Researcher: This site mixes basic side chains with aromatic and aliphatic patches, so a binder must cover greasy surface while accommodating the charges around it. The target is the RNA 2',3'-cyclic phosphodiesterase from Thermodesulfobacteriales.

Target sequence: MIRCFLAIALPERIKEILAGLQKELKTIGANVRWVRPDGFHLTLKFFGNIPEEKLPALVRATEKAKDDFNPFELSLSGLGFFPEKGPPRVIWVGLSGELEPLLALQRRLEKAFKKVGFPPEKRPFHPHLTLGRVKESRGTGKLKELAGKLKIPAESFRVERLTFYRSVLHPEGAVYSVLEEVEL

Starting minibinder: MLSEDERELEAEHESIEDPEELFEAFDSIVFALAFERGDDSSDSSLYRVMSRIMNEADRRLDRLRQ

Predicted starting complex, target first:
């Protein structure tokens, strides 16, 4: 059994920007579980624990789903909080750029994975990059205030491949390793 | 009162034992639900369901650090 998911890997430059934002926000000292830098990615589908023998079928389904797609460009947009009103529980960075290809690709992947036994997500895909999850509300007002002053570089990156990750749980959090890659 | 979607969400995540999997699945699904319904307030039933699930995931992760 392996725990795996399909995601868009982020270039190191993008991960460094996200880590820099976390560093700034950490100065407030709010009680936040921050995502580890090696955990930055845009998840497309989470499969859970699967037999390792199932992976080839998922890779083939991904190859078929991506067939009509070319590489496309995404950009970082801004910091957000959920909920927006009242004490937040999630801190995230938004995405912009060629969102239409991204959304279309995600829909094609869900359809392909359904054929191999993985039920599709019923709700719309809402792409975002989680920076941290708030454990308690203390200090979150100052956290939101600082976030409103931070400037996020409108850095772009090219989506050229889809990556299957293995997730292994450690005391410090999950550790990810690449299982397979599918080129666009 | 919990909606059908909120009850389903709660039930689905009760079966997940891995706290990181729970966080990942939760973020994707709850954000989608919140944006579809326009529910962006800490006073909502969705926020309370989200908080319970995230608190449980956090407790499970803390147990691993002991």
């Amino acid at each position: 059994m392996i725990r795996c998911f399909l995601a868009i890997a982020l270039p190191e430059r993008i991960k460094e920007i996200l880590a820099g934002l976390q560093k700034e926000l950490k100065t407030i000292g709010a009680n936040v579980r921050w995502v580890r830098p090696d955990g930055f990615h845009l998840t497309l589908k989470f499969f859970g624990n699967i037999p390792e023998e199932k992976l080839p079928a998922l890779v083939r389904a991904t190859e078929k789903a991506k067939d009509d797609f070319n590489p496309f460009e995404l950009s970082l947009s801004g910091l957000g909080f959920f909920p927006e009103k009242g004490p937040p529980r999630v801190i995230w960075v938004g995405l912009s750029g060629e969102l239409e290809p991204l959304l279309a690709l995600q829909r094609r992947l869900e359809k392909a994975f359904k054929k191999v036994g993985f039920p599709p997500e019923k709700r719309p895909f809402h792409p975002h990059l989680t920076l941290g999850r708030v454990k308690e509300s203390r200090g979150t007002g100052k956290l939101k205030e600082l976030a409103g002053k931070l400037k996020i570089p409108a850095e772009s990156f090219r989506v050229e491949r889809l990556t299957f990750y293995r997730s292994v749980l450690h005391p410090e959090g999950a550790v990810y390793s690449v299982l397979e890659e599918v080129e666009l | 009162m919990l909606s059908e979607d909120e009850r389903e969400l709660e039930a689905e995540h009760e079966s997940i034992e891995d706290p990181e999997e729970l966080f990942e699945a939760f973020d994707s699904i709850v954000f989608a639900l919140a944006f579809e319904r326009g529910d962006d307030s800490s006073d909502s039933s969705l926020y309370r369901v989200m908080s319970r699930i995230m608190n449980e995931a956090d407790r499970r992760l803390d147990r691993l650090r002991q």

Modeller: Every structure and outcome here comes from a model's prediction of the interface, with no lab measurement behind it. The binder's second helix runs past target Phe46, Phe82 and Val90, while its third faces target Arg33 and Arg89. Each design is compared with the parent, the best one so far.

Researcher: What does V30I/M54R do?

Modeller: It gives a far poorer predicted binder, with no reliable placement on the target. In the parent, binder Val30 rests on target Phe82, and binder Met54 lies against target Arg89 and Arg133. Another arginine there could be repelled, though the mutations are not separated.

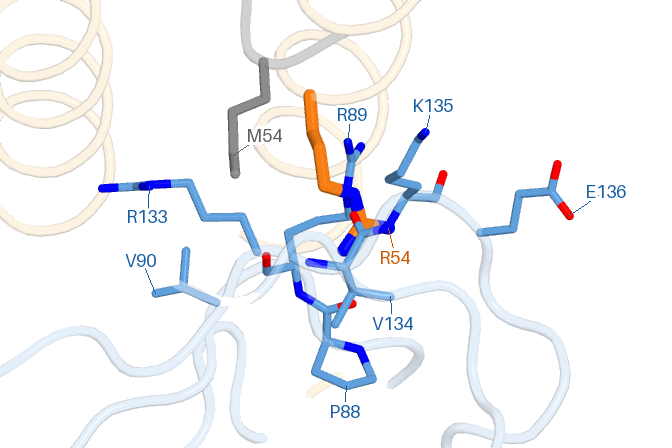
M54R overlaid on the parent's pose near target Arg89 and Arg133, with the old side chain gray, the new one orange and target residues blue. Here and below, any dashes link polar atoms that lie close in one sampled model; the text counts only contacts that most of the models share.

Researcher: And F31Y?

Modeller: The predicted effect is strongly negative, and the pose becomes uncertain. Binder Phe31 sits among target Phe82, Val90, Trp92 and His128. That largely nonpolar pocket probably lacks room or a partner for the added hydroxyl.

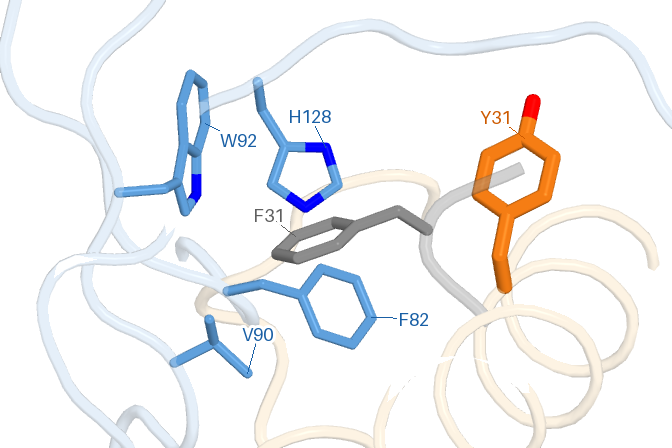
F31Y overlaid on the parent's pose, with target Phe82, Val90, Trp92 and His128.

Researcher: How does S28F/D40Q/R65A fare?

Modeller: It is a better predicted binder and becomes the parent. Binder Ser28 has no steady contact, whereas Phe28 reaches target Glu121 and Phe125. In the binder's loop, Gln40 keeps the backbone hydrogen bonds to target Glu84 and Lys85 without placing a negative charge beside Glu84. Binder Ala65 gives up a hydrogen bond to the backbone of target Pro171, but removes a positive charge near target Arg33. Added packing and reduced repulsion could both contribute.

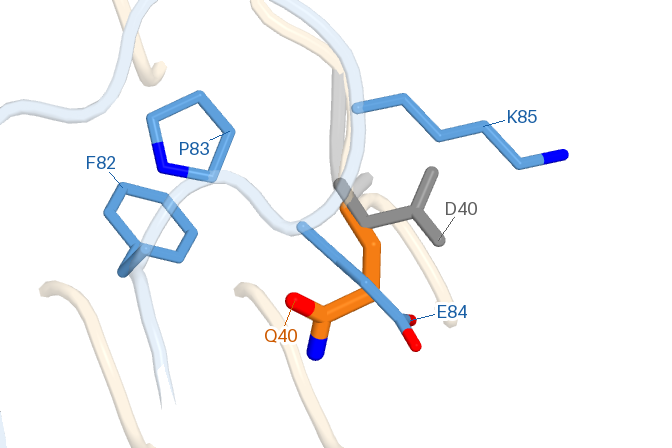
D40Q beside target Phe82, Pro83, Glu84 and Lys85.

Researcher: What about I29R/F31M?

Modeller: The predicted effect is positive, and both mutations carry forward. Binder Ile29 leans on target Arg123; Arg29 instead forms a salt bridge with target Glu121, despite Arg123's nearby positive charge. Flexible Met31 keeps target Val90 and His128, trading Trp92 for Phe82. Binder Phe28 also gains target Thr43 and Leu44, so the benefit may be spread along the helix.

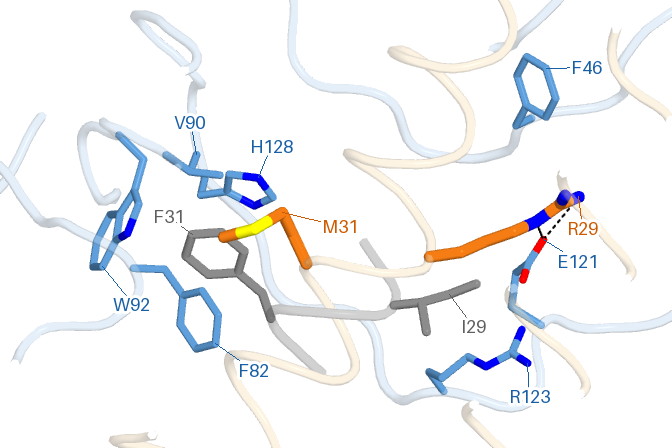
F31M and I29R with target Phe82, Val90, His128, Glu121 and Arg123.

Researcher: Suppose the design is E21L/E24S/A25G.

Modeller: That is a much poorer predicted binder, without a dependable pose. In the parent, all these positions touch target Phe46, while binder Glu21 hydrogen-bonds to target Asn49 and binder Glu24 to target Tyr176. The mutations probably strip away those interactions, and glycine may also loosen the helix.

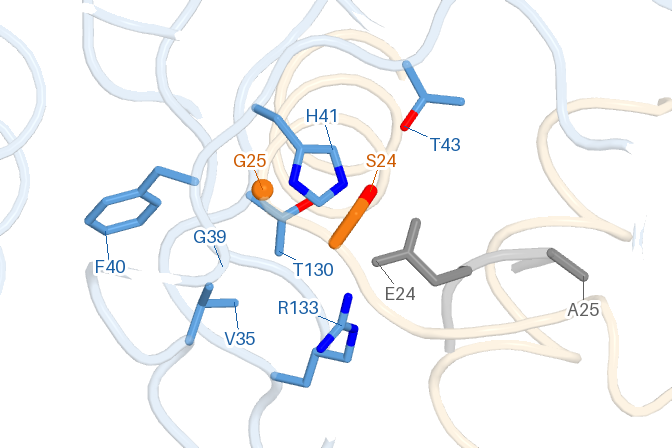
E24S and A25G overlaid on the parent's pose, near target His41, Thr43 and Thr130.

Researcher: What happens with L33Q/E36M?

Modeller: The predicted effect is large and negative, leaving no trustworthy pose. Binder Leu33 only grazes target Arg123, but binder Glu36 lies against target Pro124 and hydrogen-bonds to His126. Methionine is a weak substitute for that polar role, and losing leucine might also unsettle the binder's fold.

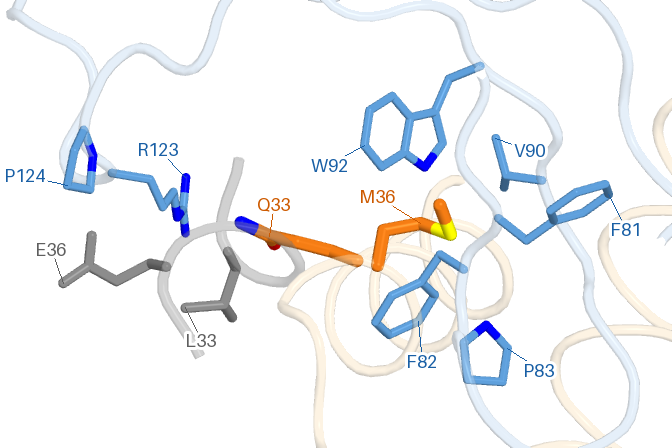
E36M and L33Q overlaid on the parent's pose, with target Phe82, Arg123 and Pro124.

Researcher: And M31F/D39I/S51D?

Modeller: It is a poorer predicted binder. Binder Phe31 regains target Trp92, and binder Asp51 turns a hydrogen bond with target Arg89 into a salt bridge. However, Ile39 loses the salt bridge that binder Asp39 makes with target Lys85 and finds no lasting contact. That loss may matter, but this design cannot assign the cost.

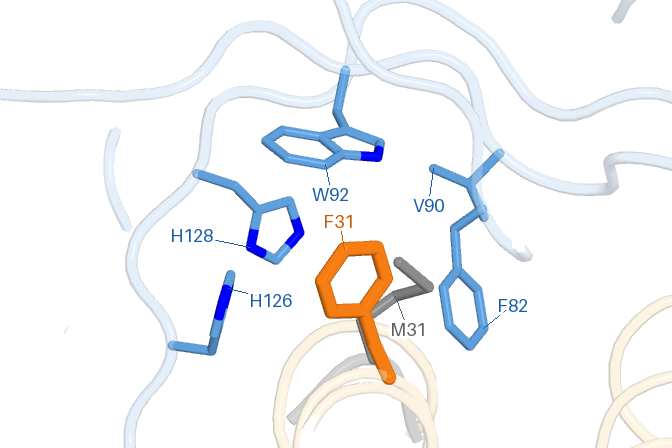
M31F among target Phe82, Val90, Trp92 and His128.

Researcher: How does D27Y/A34Y/L46M compare?

Modeller: It comes out a far poorer predicted binder, with its position unresolved. Binder Asp27 hydrogen-bonds to target Thr130 and pairs with Arg133, and tyrosine removes that charge. Binder Ala34 sits against target Phe82, where a large ring may not fit. Binder Leu46 merely brushes Phe82, making the tyrosines the likelier culprits.

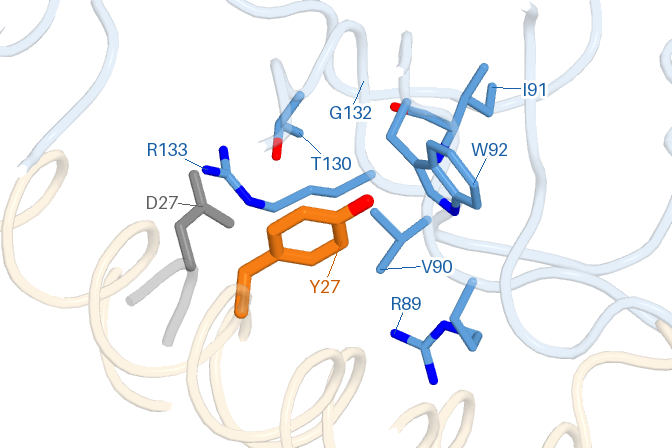
D27Y overlaid on the parent's pose, near target Val90, Thr130 and Arg133.

Researcher: What does P19Y do alone?

Modeller: Its predicted effect is sharply negative, and no convincing pose emerges. Binder Pro19, at the start of the second helix, rests on target Leu169. Its compact ring may both suit that contact and set the local backbone shape, which tyrosine would not preserve.

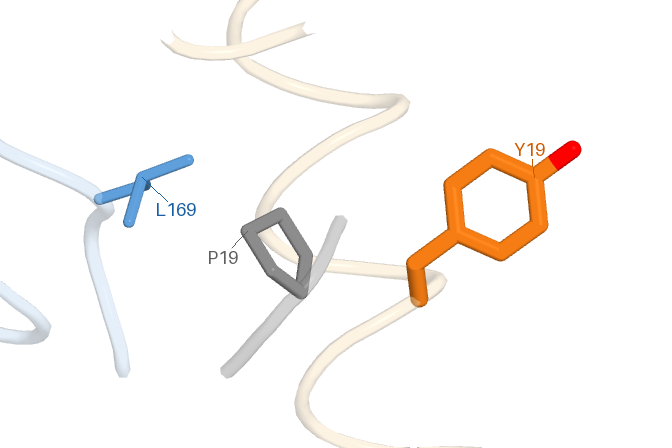
P19Y overlaid on the parent's pose beside target Leu169.

Researcher: And E20S/R29A?

Modeller: This design is a poorer predicted binder. Binder Glu20 lies along target Leu169, Gly173 and Ala174, which the shorter serine hardly reaches. Binder Ala29 touches target Arg123 but gives up the salt bridge to Glu121. Either shortening could account for the decline.

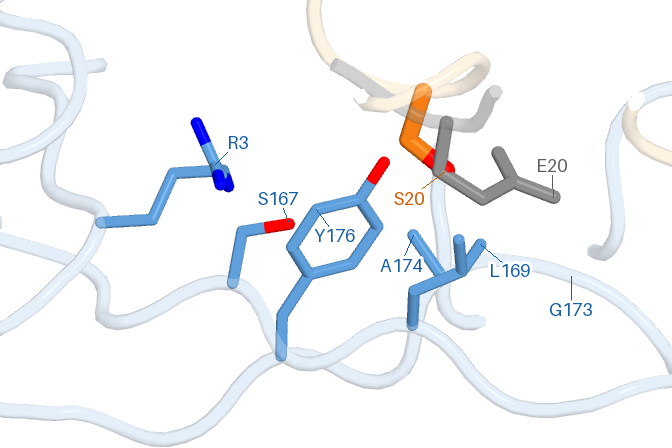
E20S near target Leu169, Gly173 and Ala174.

Researcher: What about D27H/R29Y/N55M?

Modeller: The predicted effect is heavily negative, with no settled pose. The mutations remove binder Asp27's charge pairing with target Arg133, binder Arg29's with target Glu121, and binder Asn55's hydrogen bond to target Arg89. Both designs that replace Asp27 fare badly, which suggests it matters, although neither isolates it.

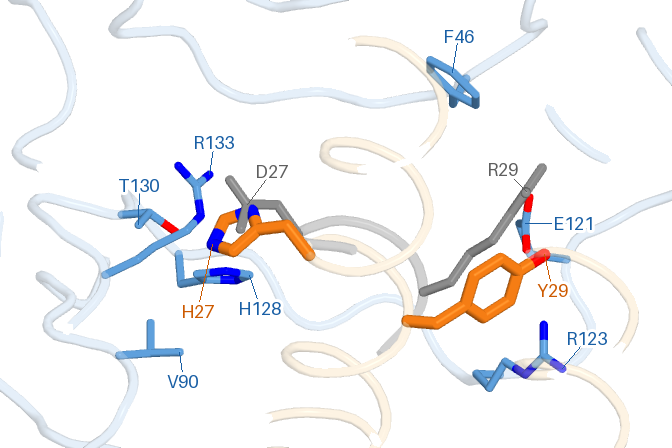
R29Y and D27H overlaid on the parent's pose, with target Glu121, Arg123, Thr130 and Arg133.

Researcher: How does E24R turn out?

Modeller: It makes a better predicted binder and is the new parent. Binder Glu24 touches target Phe46 and hydrogen-bonds to Tyr176. Arg24 loses that bond but spreads across target Phe5, Thr43 and Phe46, while binder Glu21 gains a salt bridge with target Arg3. Arginine's long chain and flat guanidinium group plausibly suit this aromatic patch.

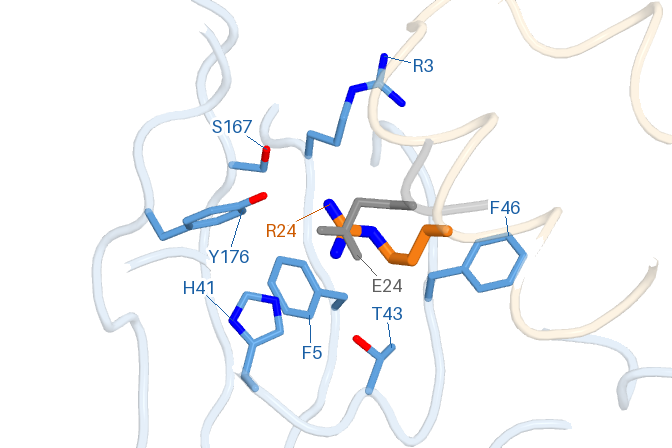
E24R with target Phe5, Thr43, Phe46 and Tyr176.

Researcher: And E21D/E36P/M50L?

Modeller: A much poorer predicted binder results. Binder Asp21 keeps the salt bridge to target Arg3, and binder Leu50 settles against target Phe82. Binder Pro36, however, loses the packing on target Pro124 and the hydrogen bond to His126, and proline can distort a helix. The first helix also changes its hold on target Arg123, with binder Asp5 replacing Leu9 and Glu12. I suspect the proline most, though it is not isolated.

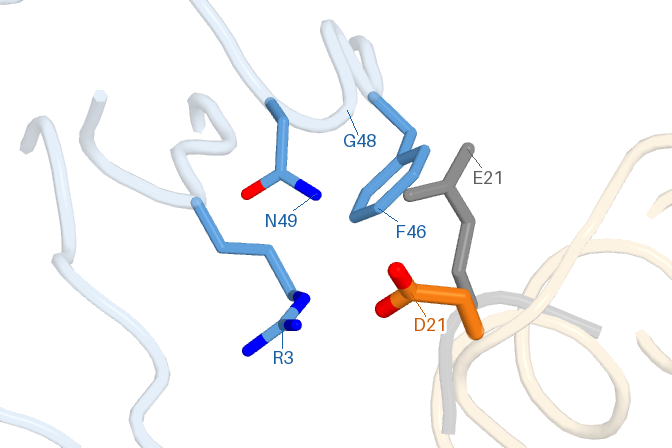
E21D near target Arg3, Phe46 and Asn49.

Researcher: What is the effect of F26M/A34V/D62E?

Modeller: The predicted effect is negative. Binder Phe26 contacts target Val90, whereas Met26 only skims Arg133. Binder Val34 still meets target Phe82. Binder Glu62 keeps the salt bridge to target Lys135 but loses the one to Arg33, so even an acid-for-acid swap may upset the geometry. The lost aromatic contact is an equally plausible cause.

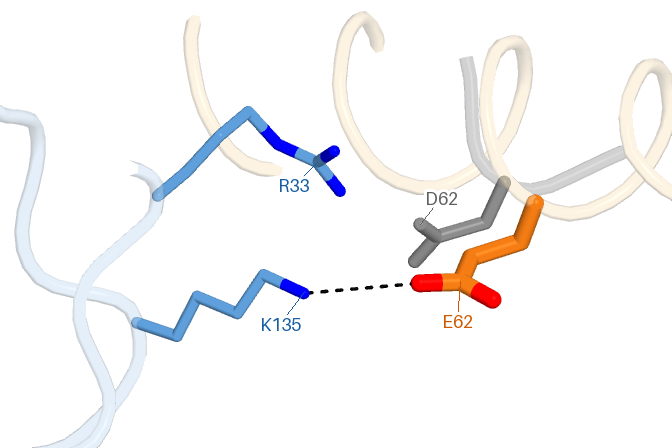
D62E with target Arg33 and Lys135.

Researcher: How about E17D/Y47F?

Modeller: It is a poorer predicted binder. Binder Asp17 gains a salt bridge with target Arg3 where Glu17 has no steady partner, and binder Phe47 keeps tyrosine's packing on target Pro83 and Arg89. These contacts do not explain the decline.

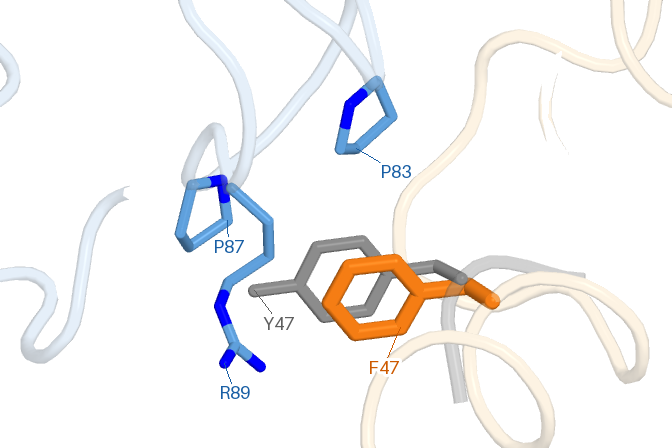
Y47F beside target Pro83, Pro87 and Arg89.

Researcher: And S51D by itself?

Modeller: Its predicted effect is negative. Binder Ser51's hydrogen bond to target Arg89 again becomes a salt bridge, while binder Phe35 loses contact with target His128. Aspartate may cost more to shield from water than the bridge repays, or suit the helix less well. It may therefore also have contributed to the result for M31F/D39I/S51D.

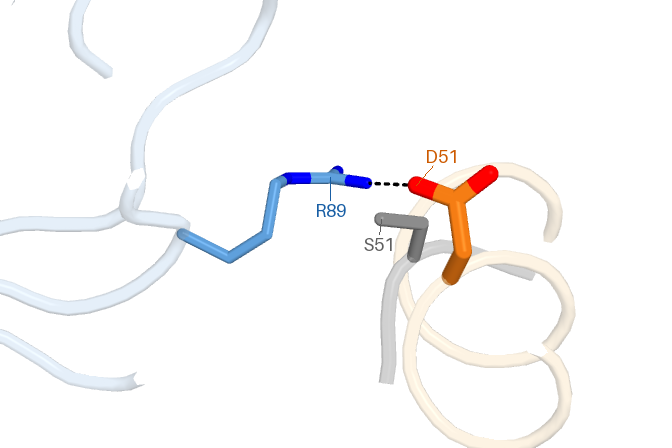
S51D beside target Arg89.

Researcher: Which design is best overall?

Modeller: The one carrying E24R/S28F/I29R/F31M/D40Q/R65A. It is a far better predicted binder than the start, and its modelled interface is confident.

Final sequence: MLSEDERELEAEHESIEDPEELFRAFDFRVMALAFERGDQSSDSSLYRVMSRIMNEADRRLDRLAQ

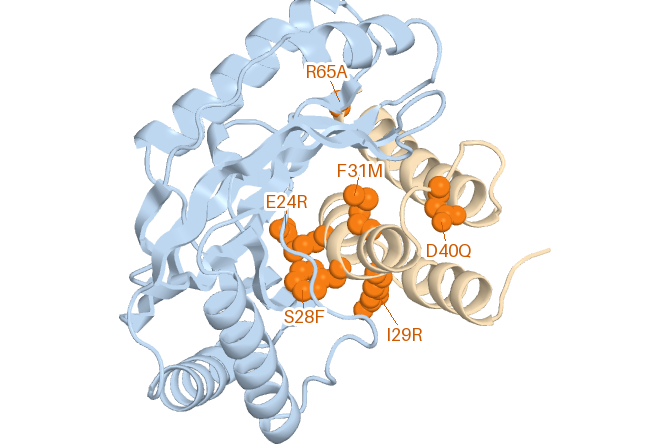
The final complex, with the target pale blue, the binder pale orange and the side chains that differ from the start as orange spheres.

Researcher: So what does this target want from a binder?

Modeller: The predictions favor a second helix that covers the nonpolar patches. Binder Arg24 and Phe28 cover the region around target Phe46, while binder Phe26, Met31, Ala34 and Phe35 meet the patch formed by target Phe82, Val90 and Trp92. Binder position 31 accepts methionine or phenylalanine, and position 19 favors proline over tyrosine.

Around that core, the best design pairs binder Glu21 with target Arg3, Asp27 with Arg133, Arg29 with Glu121, and Asp58 and Asp62 with Arg33. Binder Glu36 hydrogen-bonds to target His126, and neutral binder Ser51 and Asn55 to target Arg89. Many of these preferences rest on combined mutations, so they are less certain than arginine at 24.

The predictions argue most directly against tyrosine at binder positions 19 and 31 and aspartate at 51. More tentatively, they advise against replacing binder Asp27 or Glu36, or putting arginine at 54 among the target's own. An extra salt bridge does not by itself make a better predicted binder.